# Antibody contacts on a KH domain of rat far upstream element-binding protein 2

An arginine flanked by glycines marks the loop at this site, on a KH domain of rat far upstream element-binding protein 2. Helices and a strand edge lie alongside it. The binder was an antibody Fv.

Target sequence: GGEMTFSIPTHKCGLVIGRGGENVKAINQQTGAFVEISRQLPPNGDPNFKLFVIRGSPQQIDHAKQLI

Starting Fv: VH: EVQLVESGGGLVQPGGSLRLSCAASGYTFSEYYMNWVRQAPGKGLEWVGRILPAYGFDQYSGKFKGRFTISADTSKNTAYLQMNSLRAEDTAVYYCARLPQGPDDDSEVWGQGTLVTVSS VL: DIQMTQSPSSLSASVGDRVTITCRSSQSLLDSDGNNYLEWYQQKPGKAPKLLIYKASSLKSGVPSRFSGSGSGTDFTLTISSLQPEDFATYYCFQDKGGVLTFGQGTKVEIK

This is the structural model for those sequences.
């Protein structure tokens, strides 16, 4: 497996995750990938952004990226 | 049985830091929000923030943004509250809590609370 | 942040009285799923809070039926139909609709 990271504005993270995690759980179930928020800070430590990580095969990662 | 146990409270000087821990047992730790709630002596309840450990998704009251950080270690079933740049007004009992988080969930568990005193 | 305002801040009552506490939110707590994400908690001195009501009107298992919740949108009510000695406590409303969750300031119910 591999992984990909990308930045999301902090105020939009709830839309990706969903209220109780349901959106990200659905994405993981549909694609077989695993999406989470990284412990690493975004470039320059900007608190207005979070780093997301997608782990999986290249196909799983691409599919998860499309659904996000 | 579901249990939450806080630790790490104590006396700290203004400007100092403390890390509180919340050890969880009896349920699937990663799938439920872990909340931090505080209560200053003689005052009301105040929500600090929460984390959904499976996804590292943390949220904060705007009052504490930037000074407090919530994290979780799923291998230890433990959530943490890192408090920096502490002020006298941060003196409170700090609870961790699992609260209802869906239309069919009435579960709730609170820890016993841990006292943080910020004083010269 | 959604602001939560309770009324009254305190009240005195006798055993057997009907007690009504109100909670108003600055934004609607009604979600697109049809549920109002408002909870009521009871807290006694030196103890952690205890959940009474979730989704505005659903009674938590094990909570006596004399407790009830009502309301929708921005206006909510906790009612204790016949106050018992163990009900003297502070009561808080709590919203779980927004991304940032908030408690009301509390209502202290005291013995008259």
């Amino acid at each position: 497996g591999g992984e990909m990271t990308f930045s999301i504005p902090t105020h939009k993270c709830g839309l990706v995750i969903g209220r109780g995690g349901e959106n990200v759980k659905a994405i993981n179930q549909q694609t077989g990938a695993f999406v989470e928020i990284s412990r690493q800070l975004p470039p320059n430590g900007d608190p207005n952004f979070k780093l997301f990580v997608i782990r999986g095969s290249p196909q799983q990662i691409d599919h998860a990226k499309q659904l996000i | 049985e579901v249990q939450l146990v806080e630790s790490g409270g104590g006396l700290v000087q203004p400007g100092g830091s403390l890390r509180l821990s919340c050890a969880a047992s009896g349920y699937t730790f990663s799938e439920y929000y872990m909340n931090w709630v505080r209560q200053a002596p003689g005052k009301g309840l105040e929500w600090v923030g929460r984390i959904l450990p499976a996804y590292g998704f943390d949220q904060y009251s705007g009052k504490f943004k930037g000074r407090f950080t919530i994290s979780a270690d799923t291998s230890k079933n433990t959530a943490y509250l890192q408090m920096n740049s502490l002020r006298a007004e941060d003196t409170a009992v700090y609870y961790c809590a699992r609260l209802p988080q869906g239309p069919d969930d009435d579960s709730e568990v609170w820890g016993q609370g841990t006292l943080v005193t910020v004083s010269s | 942040d959604i602001q939560m305002t309770q009324s009254p801040s305190s009240l005195s009552a006798s055993v057997g009285d009907r007690v009504t506490i109100t909670c108003r939110s600055s934004q609607s707590l009604l979600d697109s799923d049809g549920n109002n994400y408002l909870e009521w908690y009871q807290q006694k001195p030196g103890k952690a809070p205890k959940l009474l009501i979730y989704k505005a009107s659903s009674l938590k298992s094990g909570v006596p039926s004399r407790f009830s919740g009502s309301g929708s949108g921005t206006d909510f009510t906790l009612t204790i139909s016949s106050l018992q000695p163990e009900d003297f406590a502070t009561y808080y409303c709590f919203q779980d609709k927004g991304g940032v969750l908030t408690f009301g300031q509390g209502t202290k119910v005291e013995i008259k």

All structures were modelled, and every effect on binding reported here came from computation rather than experiment. Antibody residues carry HC (heavy chain) or LC (light chain) and are numbered sequentially along each chain, while unprefixed residues belong to the target. Each variant was built on and compared with the parent sequence, the best design up to that point.

At the start, HC Tyr33, LC Tyr37, LC Asp96 and LC Lys97 gathered around Arg19. In CDR-H2, HC Tyr55 and HC Phe57 lay against largely nonpolar surfaces, and HC Asp58 paired with Lys50.

## The heavy-chain loops

HC Leu52Asn + HC Gly56Asp was predicted to be a much worse binder. In CDR-H2, the leucine had grazed Ile17, Gly20 and Gly21, and the glycine had grazed Ile37. The variant could not be placed reliably on the target. Polar groups may have been costly beside these nonpolar residues, though neither replacement was tested alone.

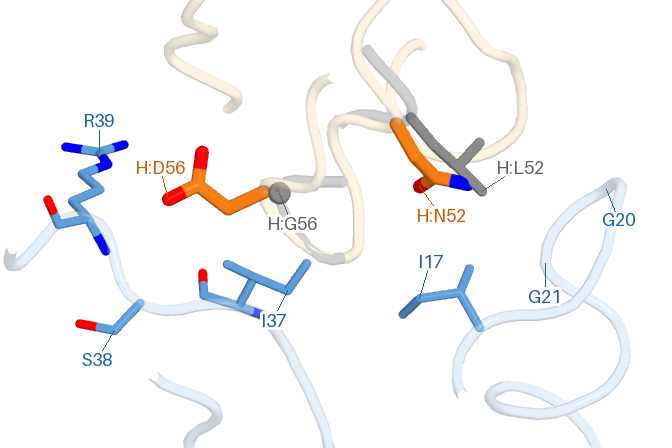
HC Leu52Asn + HC Gly56Asp overlaid on the parent pose near Ile17, Gly20, Gly21 and Ile37, with old side chains gray, new ones orange and target residues blue. Each close-up shows one of several predicted models, with close polar atoms joined by dashes; the description keeps to bonds found in a majority of the models.

HC Pro103Arg gave tighter predicted binding and became the parent sequence. Neither residue at this CDR-H3 position made steady contact with the target, and the hydrogen bond from the LC Lys97 backbone to Arg19 disappeared. The contacts did not explain the gain.

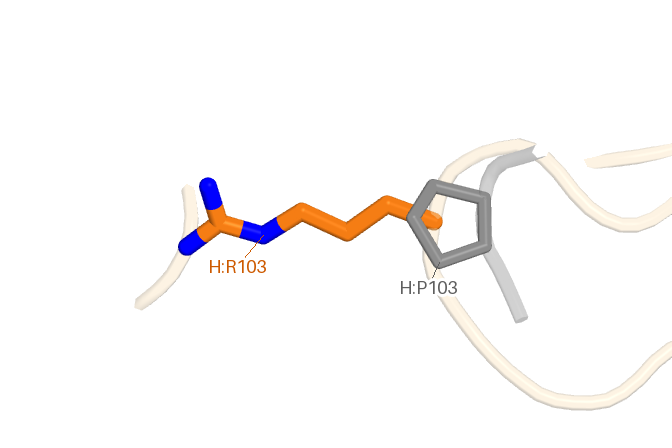
HC Pro103Arg, with no target residue close enough to draw.

With HC Tyr33Thr, the antibody was expected to bind far more poorly than the parent sequence. This CDR-H1 tyrosine had hydrogen-bonded to the Arg19 backbone, and the variant had no dependable pose. Threonine kept a hydroxyl but presumably lacked the reach and bulk of the ring.

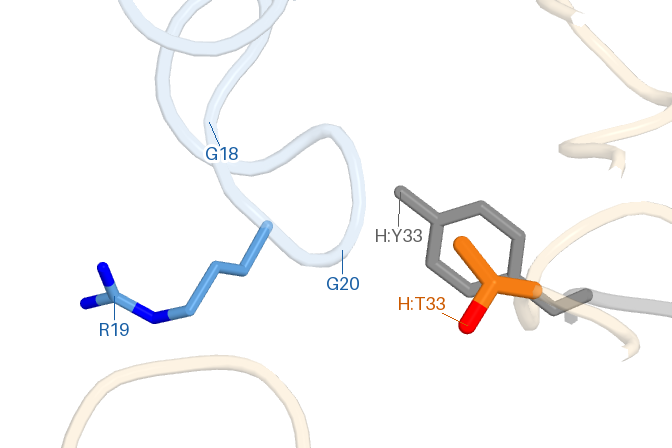
HC Tyr33Thr beside Gly18, Arg19 and Gly20.

## Arg19 and the surface around Ile17

LC Lys97Val was a neutral change by prediction and was not kept. Both residues at this CDR-L3 position only brushed Arg19. The HC Tyr33 hydrogen bond also vanished without evident cost, suggesting that the tyrosine offered more than that bond.

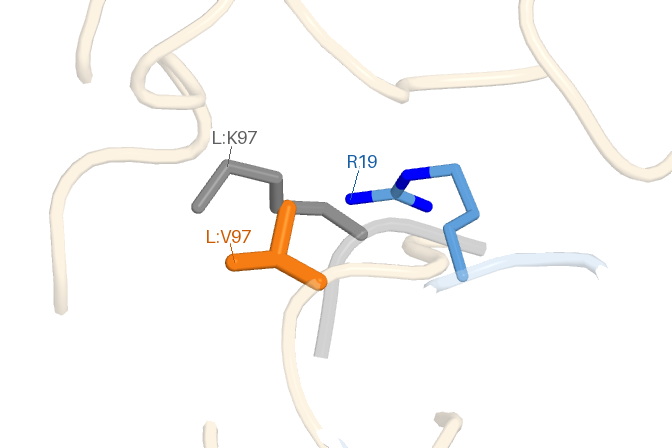
LC Lys97Val beside Arg19.

HC Phe57Leu + HC Gln101Asp gave far looser predicted binding than the parent sequence. The phenylalanine had rested on Cys13, Gly14, Ile17 and Ile37, while the CDR-H3 glutamine had skimmed Gly20. No convincing pose emerged. Leucine may have underfilled that nonpolar surface, but the new charge could also have been responsible.

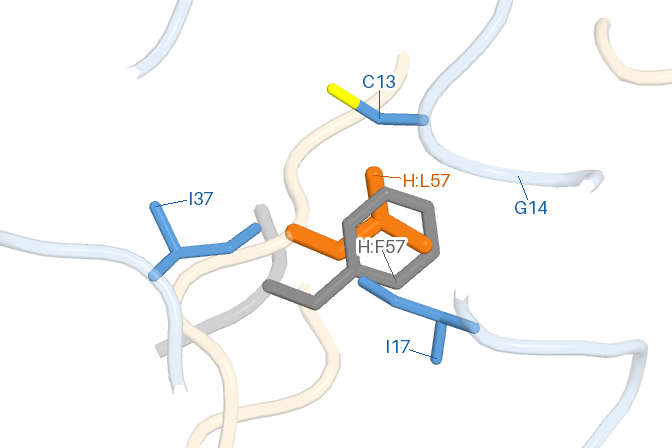
HC Phe57Leu among Cys13, Gly14, Ile17 and Ile37.

With LC Asp31Tyr + LC Gly99Asp, the antibody was expected to be a better binder, and both replacements were carried forward. Neither original residue had held a steady contact. The new CDR-L1 tyrosine packed against Arg19, and the CDR-L3 aspartate just reached His11. Aromatic rings suit arginine's flat, charged end, which offered a plausible explanation, although the two effects were not separated.

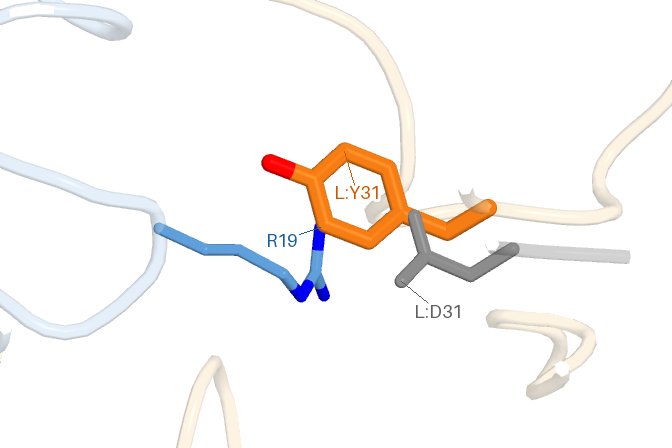
LC Asp31Tyr beside Arg19.

## CDR-H2 and the light-chain loops

HC Tyr55Trp + LC Asp96Ser was predicted to be a much worse binder. Tryptophan kept the Val24 contact and the backbone pairing with Ile37, traded Phe34 for Lys25 and Glu36, and hydrogen-bonded to the Val35 backbone. Serine kept its backbone bond to Arg19 but could not form the salt bridge. The HC Tyr33 hydrogen bond and the HC Phe57 contact with Gly14 also went. These losses apparently outweighed anything the larger ring added.

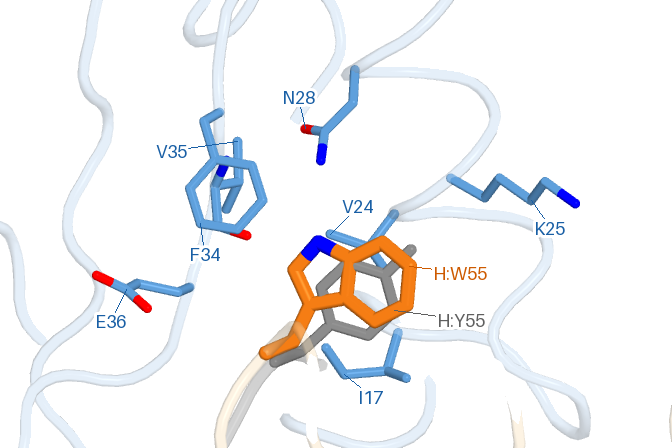
HC Tyr55Trp near Val24, Lys25, Phe34, Val35 and Glu36.

HC Leu52Gln + LC Tyr37Trp came out far looser than the parent sequence in the prediction. The leucine had lightly touched Ile17, Gly20 and Gly21, and the CDR-L1 tyrosine had packed on Arg19. The variant found no reliable placement. Either a polar amide by the glycines or an oversized ring by the arginine could have disturbed the fit.

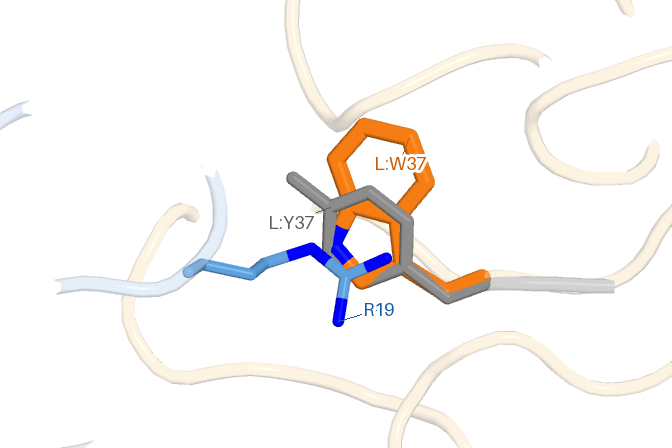
LC Tyr37Trp overlaid on the parent pose beside Arg19.

HC Asp58Trp + LC Lys97Tyr made a far poorer binder in the model. Tryptophan gave up the Lys50 salt bridge and found no steady partner. The antibody adopted a different pose, in which LC Tyr97 lay against Pro58 and Gln59, with a backbone hydrogen bond to the latter, instead of near Arg19. Losing the charge pair may have helped to dislodge it.

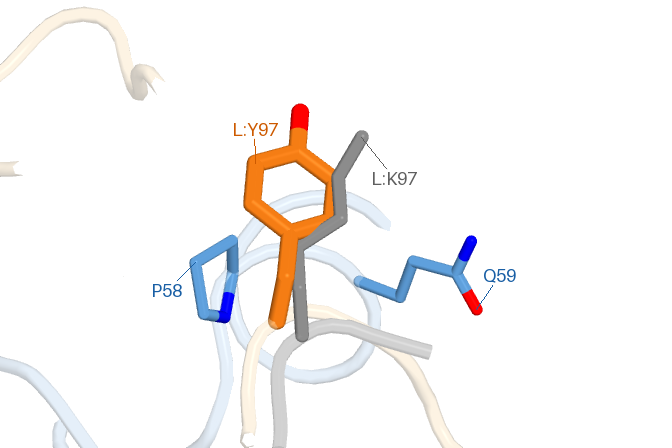
LC Lys97Tyr near Pro58 and Gln59, with the parent antibody overlaid on the variant's pose.

## CDR-H2 along the strand edge

HC Gly56Tyr + HC Gln101Thr was predicted to be a better binder and became the parent sequence. Where glycine had only grazed Ile37, tyrosine packed on Arg39. Threonine brushed Arg19 from a position that had lacked steady contact. Nearby, HC Tyr55 gained Glu36, HC Phe57 gained Lys50, and the HC Asp58 backbone hydrogen-bonded to Lys50. CDR-H2 appeared to seat more fully, though the credit belonged to the pair.

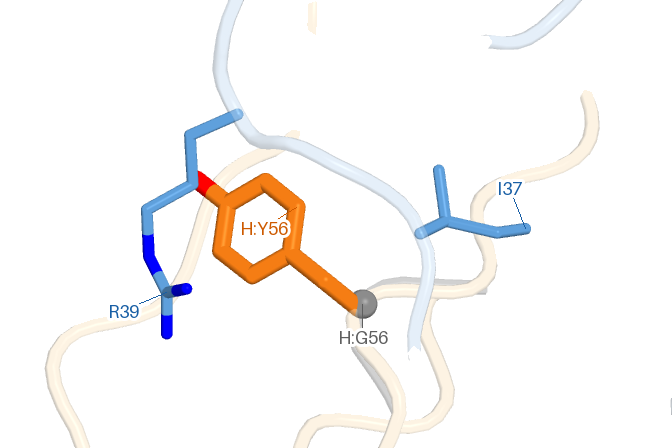
HC Gly56Tyr beside Ile37 and Arg39.

HC Tyr33Ala + HC Tyr56Arg gave far looser computed binding, and no trustworthy pose. It removed one ring that had bonded to the Arg19 backbone and another that had packed on Arg39. The new arginine might have been repelled by Arg39, but the earlier threonine variant suggested that losing HC Tyr33 could have sufficed.

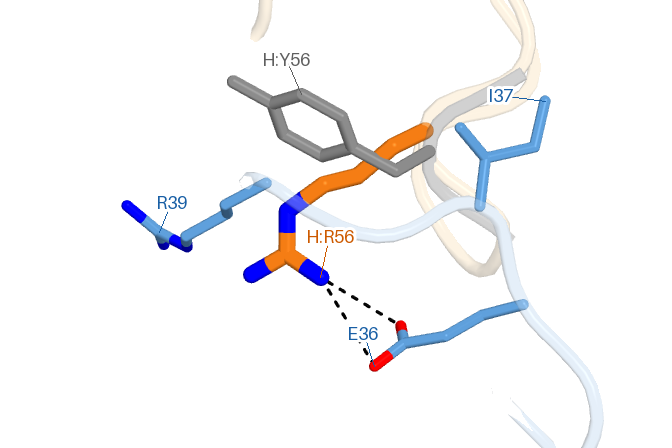
HC Tyr56Arg near Glu36, Ile37 and Arg39.

With HC Leu52Phe + HC Tyr55Asn, the antibody was expected to bind far more poorly, and its placement was uncertain. The tyrosine had covered Val24, Lys25, Phe34 and Glu36, more than asparagine was likely to span. Phenylalanine may also have crowded Ile17, Gly20 and Gly21, which leucine had only skimmed.

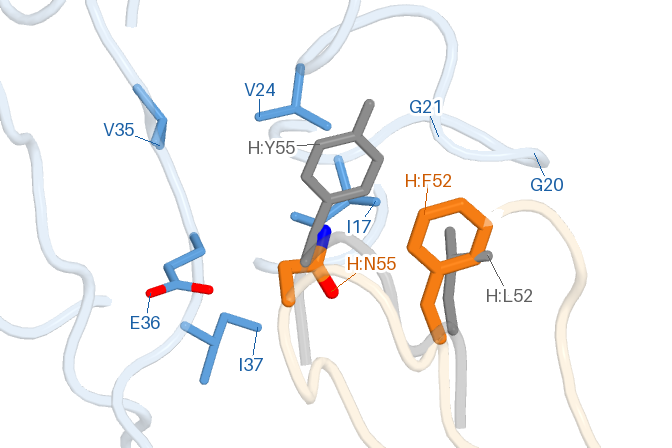
HC Leu52Phe + HC Tyr55Asn overlaid on the parent pose near Ile17, Gly20, Val24 and Ile37.

HC Ala54Gln + HC Tyr56Glu was predicted to be a much worse binder. Glutamine, like alanine, made only glancing contact with Phe34 and Glu36. Glutamate still packed on Arg39 and added a salt bridge, but it sat close to the like-charged Glu36. HC Tyr55 lost Lys25, and HC Phe57 lost Lys50. With opposite charges side by side, this surface may have suited a neutral ring better.

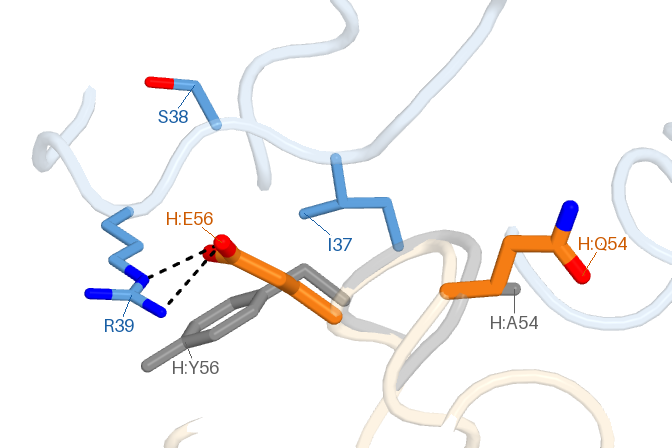
HC Ala54Gln + HC Tyr56Glu near Ile37, Ser38 and Arg39.

HC Tyr55Ser + HC Asp58Arg was far looser than the parent sequence by prediction. The pose changed, leaving serine against Asn28 and Gln29, without the tyrosine's packing or the backbone pairing with Ile37. Arginine made no steady contact where aspartate had held Lys50. Both the missing ring and the reversed charge were plausible causes.

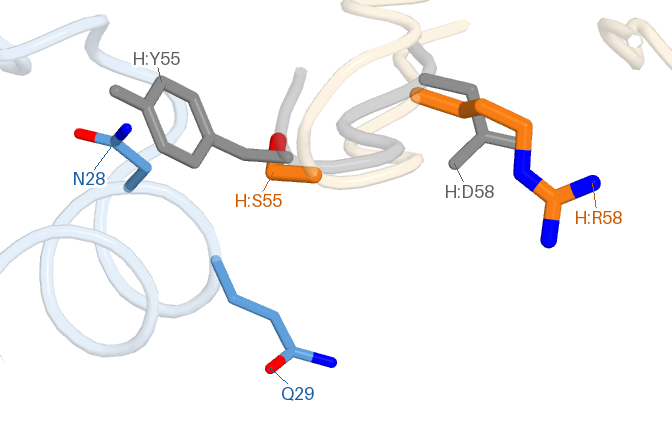
HC Tyr55Ser + HC Asp58Arg with Asn28 and Gln29, the parent antibody overlaid on the variant's pose.

## The Arg19 loop and the Val24 patch

HC Tyr33Ala + HC Ala54Gln made a far poorer binder in the model. HC Ala33 had no steady contact where tyrosine had bonded to Arg19, and the glutamine again only grazed Phe34 and Glu36. HC Phe57 lost Lys50. LC Tyr31 picked up hydrogen bonds to Glu22 and the Arg19 backbone, but these evidently did not compensate.

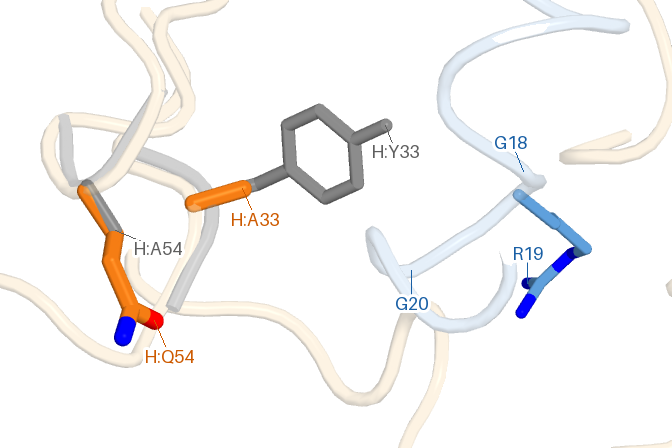
HC Tyr33Ala + HC Ala54Gln with Gly18, Arg19 and Gly20.

HC Tyr33Glu + LC Asp96Thr was predicted to be a much worse binder. Glutamate merely brushed Gly20, and threonine kept the backbone bond to Arg19 without the salt bridge. HC Tyr56 gained a hydrogen bond to Arg39, while HC Phe57 lost Lys50. The new acid did not take over the charge pairing with Arg19, presumably because it was poorly placed.

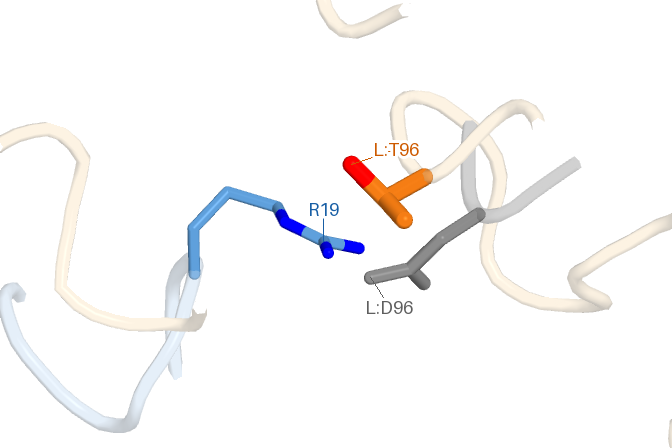
LC Asp96Thr beside Arg19.

HC Gly102Ser + LC Tyr37Phe gave looser predicted binding than the parent sequence. In CDR-H3, serine extended glycine's light contact with Arg19 to Gly20 and Glu22. Phenylalanine still packed on Arg19, now joined by HC Tyr33, but HC Phe57 lost Lys50. Keeping the ring may have limited the damage, though the contacts gave no clear cause for the decline.

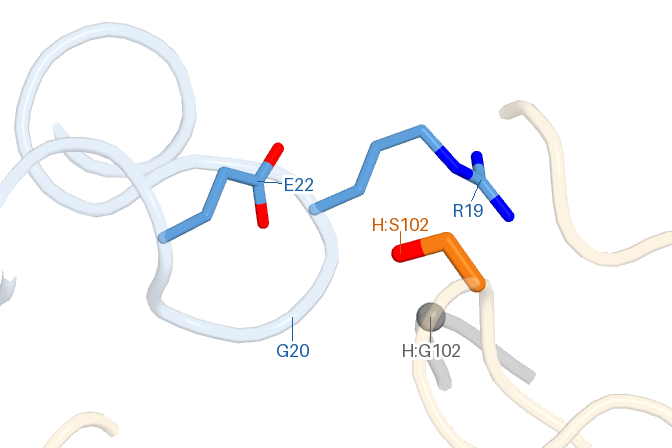
HC Gly102Ser near Arg19, Gly20 and Glu22, with the parent antibody overlaid on the variant's pose.

With HC Tyr55Asp, the antibody was expected to bind far more poorly than the parent sequence. Aspartate kept the backbone pairing with Ile37 but packed on Ile17 in place of Val24, Lys25, Phe34 and Glu36. This single replacement suggested that the backbone pairing could not make up for a small, charged side chain on a partly nonpolar patch.

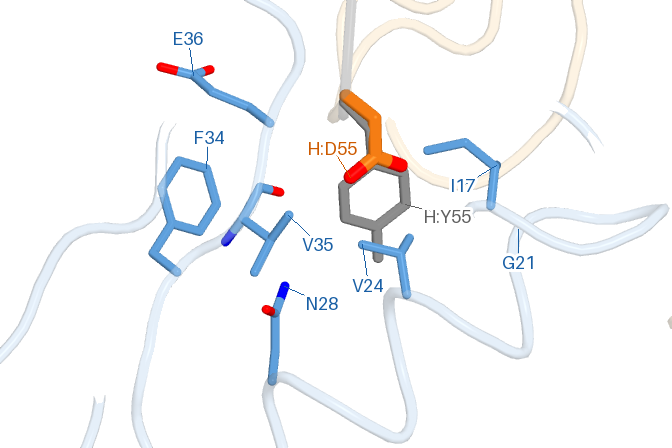
HC Tyr55Asp near Ile17, Val24, Phe34 and Glu36.

## The whole interface

The best design carried HC Gly56Tyr + HC Gln101Thr + HC Pro103Arg + LC Asp31Tyr + LC Gly99Asp. It was predicted to bind far better than the starting antibody, with a confidently modelled interface.

Final Fv: VH: EVQLVESGGGLVQPGGSLRLSCAASGYTFSEYYMNWVRQAPGKGLEWVGRILPAYYFDQYSGKFKGRFTISADTSKNTAYLQMNSLRAEDTAVYYCARLPTGRDDDSEVWGQGTLVTVSS VL: DIQMTQSPSSLSASVGDRVTITCRSSQSLLYSDGNNYLEWYQQKPGKAPKLLIYKASSLKSGVPSRFSGSGSGTDFTLTISSLQPEDFATYYCFQDKGDVLTFGQGTKVEIK

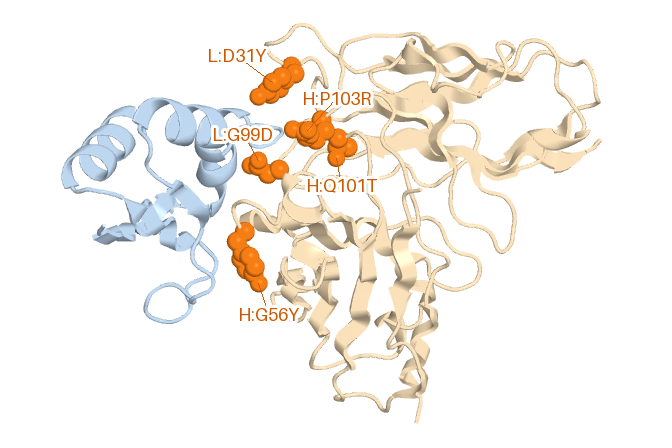
The final complex, with the target pale blue, the antibody pale orange and side chains that differ from the start as orange spheres.

Around Arg19, the predictions favored aromatic rings and a well-placed acid: tyrosines at HC 33, LC 31 and LC 37, and aspartate at LC 96. Along CDR-H2, they favored HC Tyr55 over Val24 and Phe34 with its backbone paired to Ile37, HC Tyr56 against Arg39, HC Phe57 in the nonpolar surface around Ile17, and HC Asp58 opposite Lys50. Single replacements supported HC Tyr33, HC Tyr55 and, for reasons the contacts left unexplained, HC Arg103. The other preferences rested on paired changes.

The predictions argued most directly against shrinking HC Tyr33 or putting a small acid at HC 55. Less certainly, they disfavored removing either aspartate's salt bridge, placing a charge at HC 56, making HC Leu52 polar or bulkier, and enlarging HC Ala54.